Interviewer: The target is the beta-lactamase hydrolase-like protein phosphatase-like domain-containing protein from Roseobacteraceae.

Target sequence: MTAQISTDDLPLIHALGFRSVMCNRPDGETQDQQLFAAIAQAADNVEMVSCYLPVPREGPSPETISSFLEALDTLPKPILAYCASGERSKRLFEKAHSEKSDTT

Starting minibinder: QSSRERWRRLFGEDLYAPRFAVLVYDPNGEVEELRMFESRRAAERTARAIHAGEAGVTVELWRVRLEPLDDVATLDLRRLFRLAN

Designer: Every structure and every effect on binding here comes from computation, not experiment.

Interviewer: True or false: the binder change Arg65Tyr favors binding.

Designer: False; predicted binding is about the same. Arg65, on the binder's third strand, only grazes target Met1, and tyrosine finds no lasting partner. Binder Ser3 gains contact with target Pro78, to no evident benefit. The starting design remains the parent, the best so far.

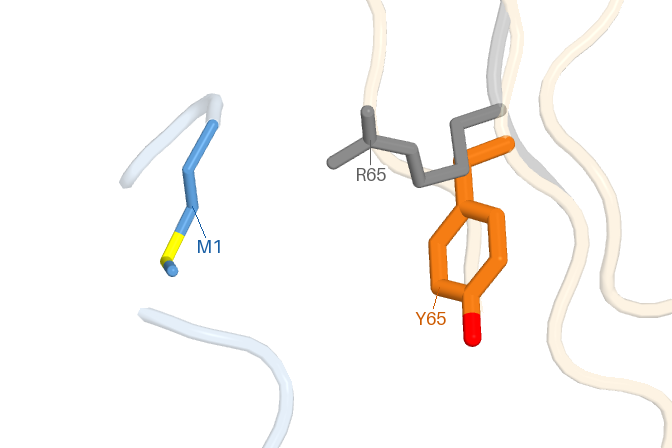
Binder Arg65Tyr near target Met1, with the old side chain gray, the new one orange and the target blue. Here and below, any dashes link polar atoms that lie close in one sampled model; the text goes by what most predictions agree on, which may be fewer bonds.

Interviewer: Is complex formation favored or disfavored by Leu23Val with Ala73Val in the binder?

Designer: Strongly disfavored, in the prediction. In the parent, first-strand Leu23 rests on target Leu12, while fourth-strand Ala73 meets target Phe18 and forms backbone hydrogen bonds with target Ile79 and Ala81. The variant has no reliable pose. A branched valine might crowd that strand pairing, but neither change is isolated.

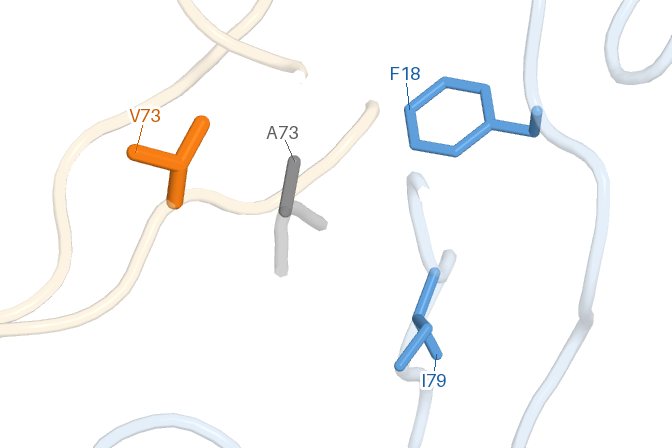
Binder Ala73Val laid onto the parent's pose, with target Phe18 and Ile79.

Interviewer: Do Arg65Lys and Asp76Glu weaken or strengthen the binder's grip?

Designer: Neither; the modelled grip is essentially unchanged. Both preserve charge. Binder Lys65 has no steady partner, and Glu76 on the fourth strand lies against target Met1 as aspartate does.

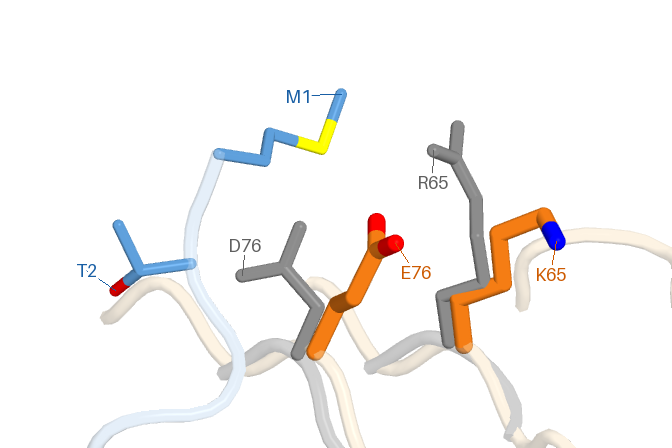
Binder Asp76Glu and Arg65Lys, with target Met1 and Thr2.

Interviewer: Which way does affinity move with binder Leu69Met?

Designer: Upward, by prediction, so this becomes the parent. At the end of the third strand, both side chains lie against target Lys90 and Phe93. Flexible, unbranched methionine may fit better along the lysine's carbon chain and the aromatic ring. Binder Ser3 also meets target Pro78, though that brings no gain with Arg65Tyr.

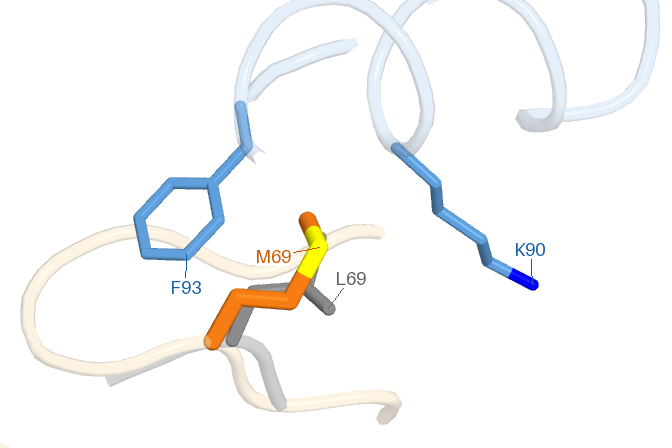
Binder Leu69Met, with target Lys90 and Phe93.

Interviewer: Does Trp7Met make the binder less effective?

Designer: Yes, far less effective in the prediction. Trp7, on the binder's first helix, sits against target Phe18 and Pro78. Methionine hardly reaches them, and binder Arg6 loses its contact with that proline. The broad indole ring probably covers this nonpolar patch in a way a slender chain cannot.

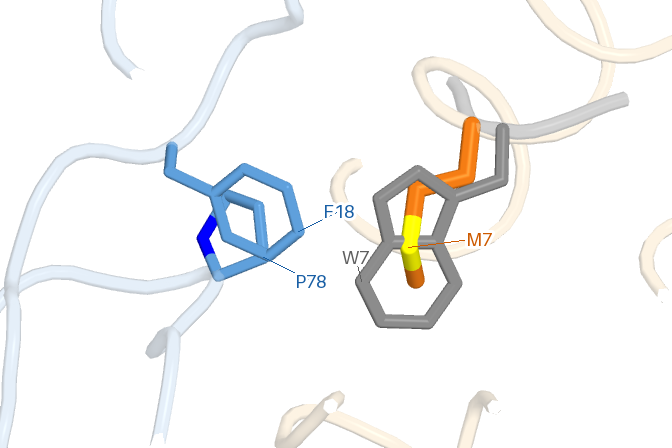
Binder Trp7Met, with target Phe18 and Pro78.

Interviewer: Does a binder with both Trp7Met and Asp70Glu bind more strongly than the parent?

Designer: No, predicted binding weakens, though less than with Trp7Met alone. Here binder Met7 does reach target Phe18 and Pro78, but binder Arg6 still loses the proline. Binder loop position 70 touches target Phe93 with either acid, so its own contact doesn't explain the milder loss. The parent keeps Trp7.

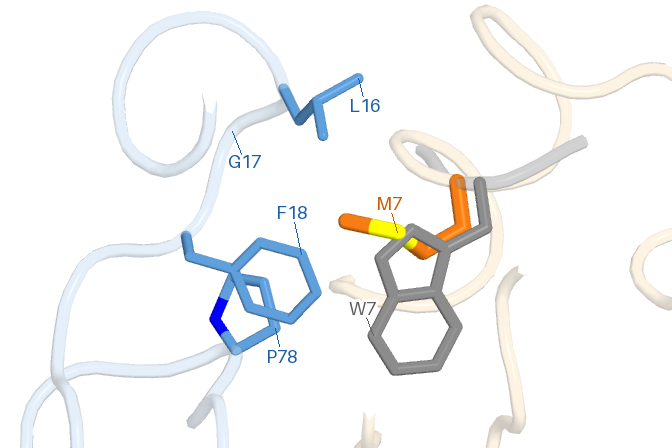
Binder Trp7Met, with target Leu16, Gly17, Phe18 and Pro78.

Interviewer: True or false: binder Leu77Ile favors binding relative to the parent.

Designer: False; computed binding is about level. Leucine on the fourth strand touches target Asp9, Leu12 and Ile13. Isoleucine gives up the last of these, but its similar nonpolar bulk apparently suffices.

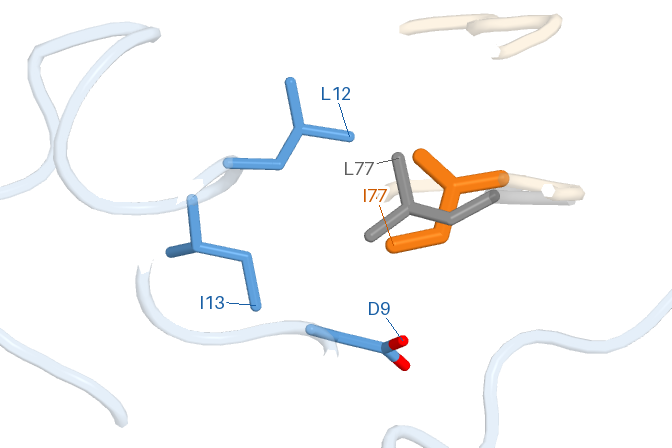
Binder Leu77Ile, with target Asp9, Leu12 and Ile13.

Interviewer: Is the complex favored or disfavored by binder Phe37Leu?

Designer: Neither, as modelled. This second-strand position has no stable contact with the target in either form, which probably explains the indifference.

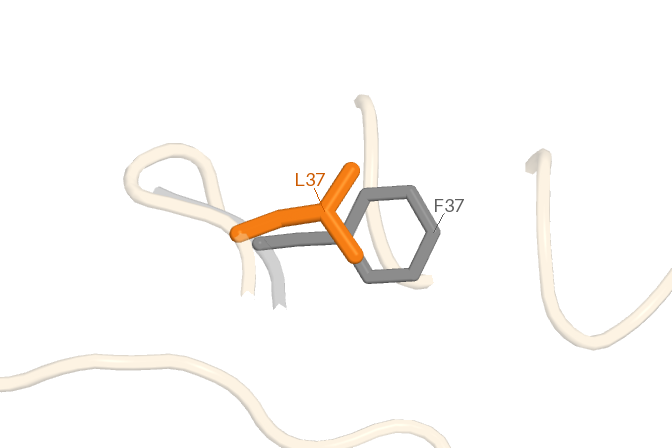
Binder Phe37Leu, with no target residue close enough to draw.

Interviewer: Does Asp71Ala loosen or tighten the binder's grip?

Designer: It greatly loosens the predicted grip. Asp71, in the binder loop before the fourth strand, forms a salt bridge with target Lys77. Alanine still touches that lysine and keeps the backbone hydrogen bond to target Ile79, but has no charge to pair. Binder Arg6 and Asp70 also lose target Pro78 and Phe93, respectively. The salt bridge may both attract the target and position the loop, and Asp71 stays.

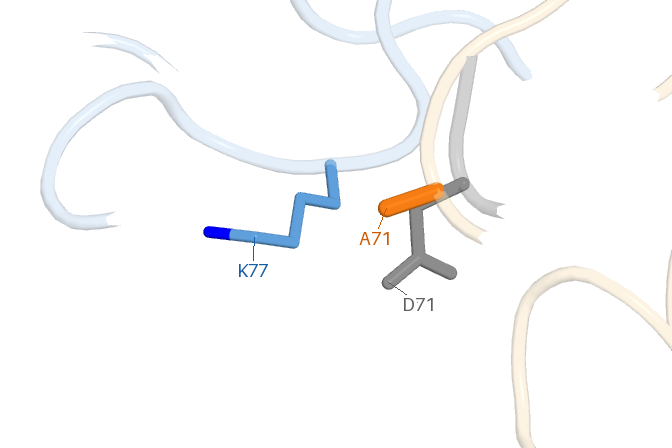
Binder Asp71Ala, with target Lys77.

Interviewer: Where does affinity go with binder Trp62Tyr and Thr74Ile together?

Designer: Predicted affinity rises, and both join Met69 in the new parent. On the third strand, tyrosine keeps tryptophan's contact with target Leu12 and turns simple contact with target Asp9 into a hydrogen bond. On the fourth, threonine only skims the target, whereas isoleucine settles against its Met1, Gly86, Ser89 and Lys90. Binder Leu23 also gains target Pro11, and binder Glu67 gains target Met1. The tyrosine hydroxyl, the fuller nonpolar packing or both could be responsible.

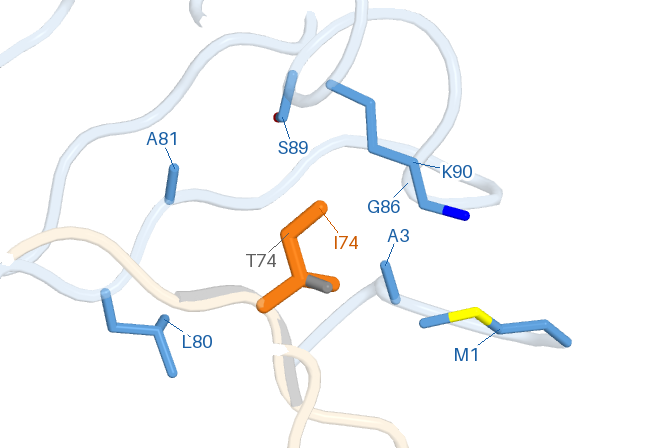
Binder Thr74Ile, with target residues including Met1, Gly86, Ser89 and Lys90.

Interviewer: Does Asp76Tyr leave the binder less effective?

Designer: No, about equally effective by computation. Aspartate touches target Met1 and Thr2, while tyrosine moves to target Ala3, and binder Glu67 loses target Met1. This looks like an even trade along the start of the target chain.

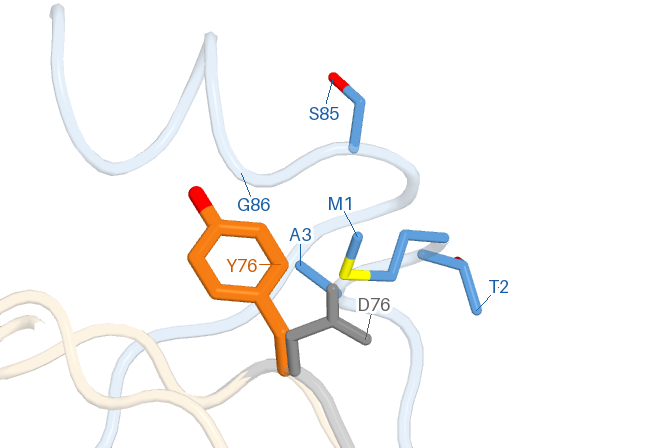
Binder Asp76Tyr, with target Met1, Thr2, Ala3, Ser85 and Gly86.

Interviewer: Does Leu77Ile bring stronger binding in this newer parent?

Designer: No, predicted binding roughly matches it. Both side chains touch target Asp9 and Ile13. Binder Asp76 gains a hydrogen bond to the backbone of target Thr2, and binder Arg6 moves away from target Arg19. Meanwhile, binder Leu75 loses target Leu16, and binder Tyr62 loses its hydrogen bond to target Asp9. These shifts may cancel, or each may matter little.

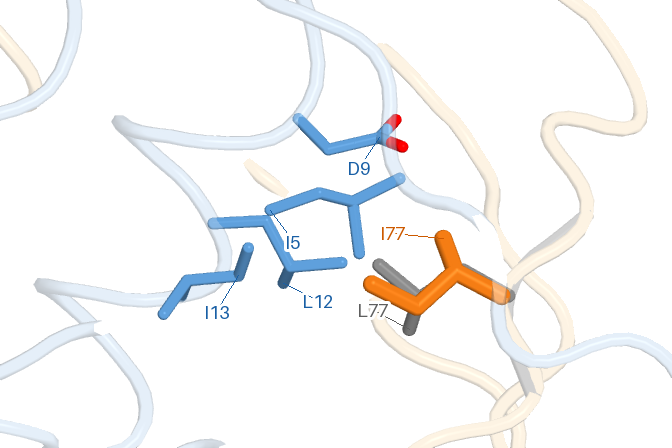
Binder Leu77Ile, with target Ile5, Asp9, Leu12 and Ile13.

Interviewer: True or false: binder Arg6Gln favors binding.

Designer: False; the prediction is essentially unaffected. This first-helix arginine rests on target Gly17 and Pro78 but lies near the like charge of target Arg19. Glutamine removes that repulsion along with most of the contact, plausibly offsetting any gain.

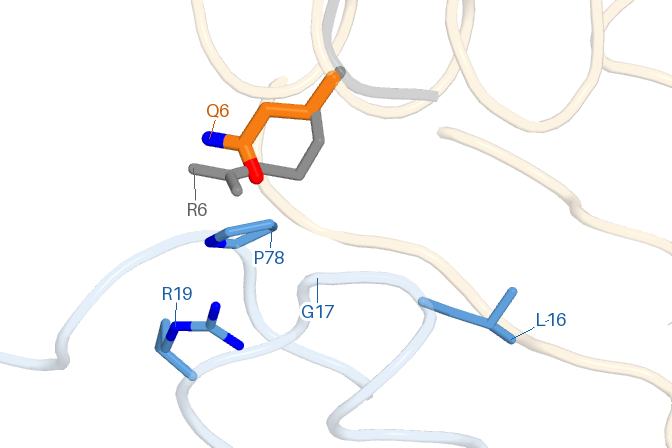
Binder Arg6Gln, with target Leu16, Gly17, Arg19 and Pro78.

Interviewer: Do binder Met36Val and Ala73Asp favor or disfavor the complex?

Designer: They are predicted to disfavor it heavily. The parent's second-strand Met36 touches target Leu16, and its Ala73 sits by target Phe18 in the strand pairing. No trustworthy pose emerges for the variant. Burying a charge there could be costly, as could shortening the methionine. Both pairs that replace binder Ala73 fare badly, which casts suspicion on that position without isolating it.

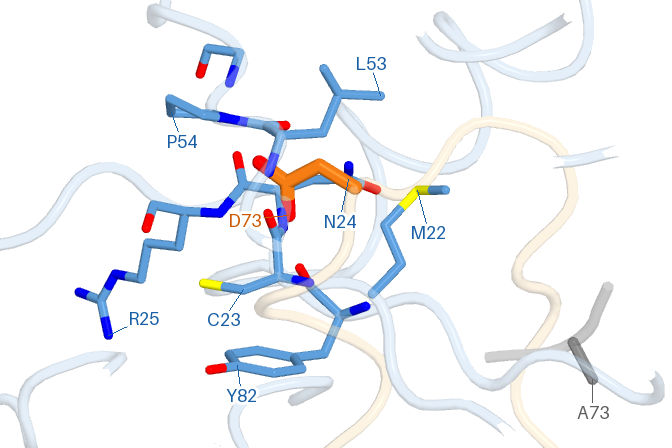
Binder Ala73Asp laid onto the parent's pose, with target residues including Met22, Arg25 and Tyr82.

Interviewer: Does Asp70Glu alone weaken or strengthen the binder's hold?

Designer: Neither, in the model. Either acid leans on target Phe93 from the loop, so the extra length seems to add nothing in this parent.

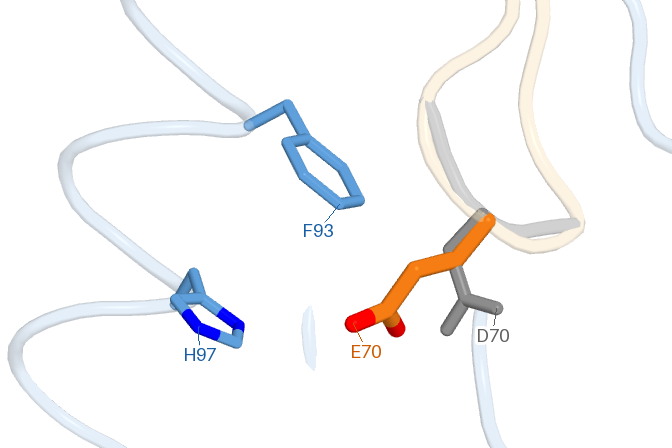
Binder Asp70Glu, with target Phe93 and His97.

Interviewer: Which direction does affinity take with binder His51Phe and Asp76Tyr?

Designer: Expected affinity stays about where it is. Position 51, on the binder's second helix, engages the target with neither ring. Tyrosine again trades target Met1 and Thr2 for Ala3. Binder Arg6, Glu67 and Leu75 lose target Gly17, Met1 and Phe18, respectively, at no apparent cost.

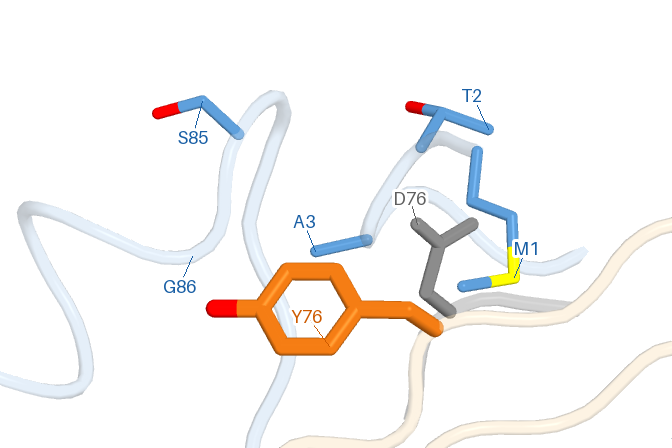
Binder Asp76Tyr, with target Met1, Thr2, Ala3, Ser85 and Gly86.

Interviewer: Does combining Asp70Glu and Asp76Tyr make the binder less effective?

Designer: No, it is predicted to do about as well. Binder Glu70 keeps target Phe93, and binder Tyr76 touches target Met1 and Ala3. Target Phe18 gains binder Leu66 but loses binder Leu75, while binder Glu67 and Leu77 lose target Met1 and Ile13, respectively. These individually neutral changes remain neutral together.

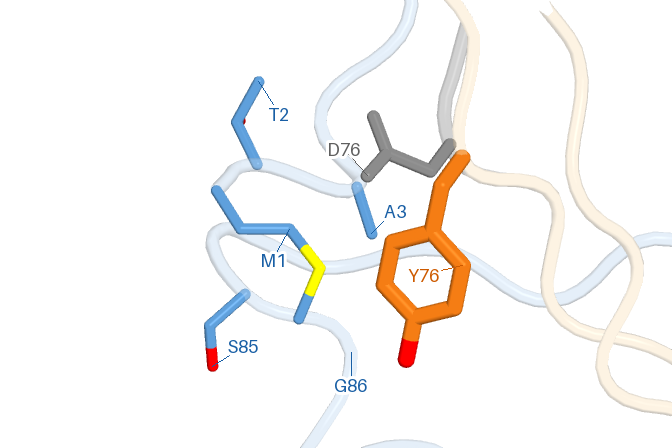
Binder Asp76Tyr, with target Met1, Thr2, Ala3, Ser85 and Gly86.

Interviewer: Does binder Gly53Ala produce stronger binding than the parent's?

Designer: No, computed binding is much the same. Alanine generally suits a helix better than glycine, but neither makes lasting contact with the target from this second-helix site. The parent stands.

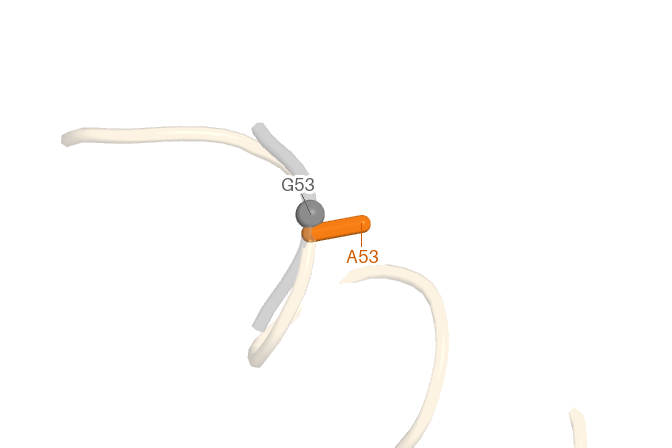
Binder Gly53Ala, with no target residue close enough to draw.

Interviewer: Which design comes out best overall?

Designer: The one carrying Leu69Met, Trp62Tyr and Thr74Ile. It is predicted to bind far better than the start, with a confidently modelled interface.

Its sequence: QSSRERWRRLFGEDLYAPRFAVLVYDPNGEVEELRMFESRRAAERTARAIHAGEAGVTVELYRVRLEPMDDVAILDLRRLFRLAN

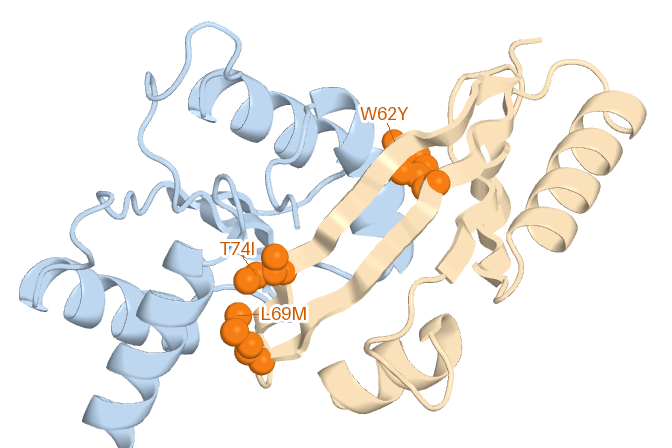
The whole final complex, with the target pale blue, the binder pale orange and the side chains that differ from the start as orange spheres.

Interviewer: What does this target want from a binder?

Designer: The predictions favor backbone pairing of binder positions 71 and 73 with the target strand bearing Ile79 and Ala81, surrounded by nonpolar packing. The clearest side-chain preferences in the binder are tryptophan at 7 over target Phe18 and Pro78, an acid at 71 facing target Lys77, and methionine at 69 against target Lys90 and Phe93. Binder Tyr62 and Ile74 are favored as a pair, offering a hydroxyl to target Asp9 and nonpolar bulk near target Gly86 and Ser89.

The target helix bearing Leu12 and Leu16 is covered by binder residues such as Leu10, Phe11, Leu23, Leu34, Met36 and Leu75, though none is tested alone. Binder position 77 accepts leucine or isoleucine, and the changes tried at 6, 37, 51, 53, 65, 70 and 76 give no predicted gain over the parent.

The predictions argue against trading the binder's ring at 7 for a thin chain or removing its charge at 71. More tentatively, since the evidence comes from paired changes, they favor keeping binder position 73 small and uncharged.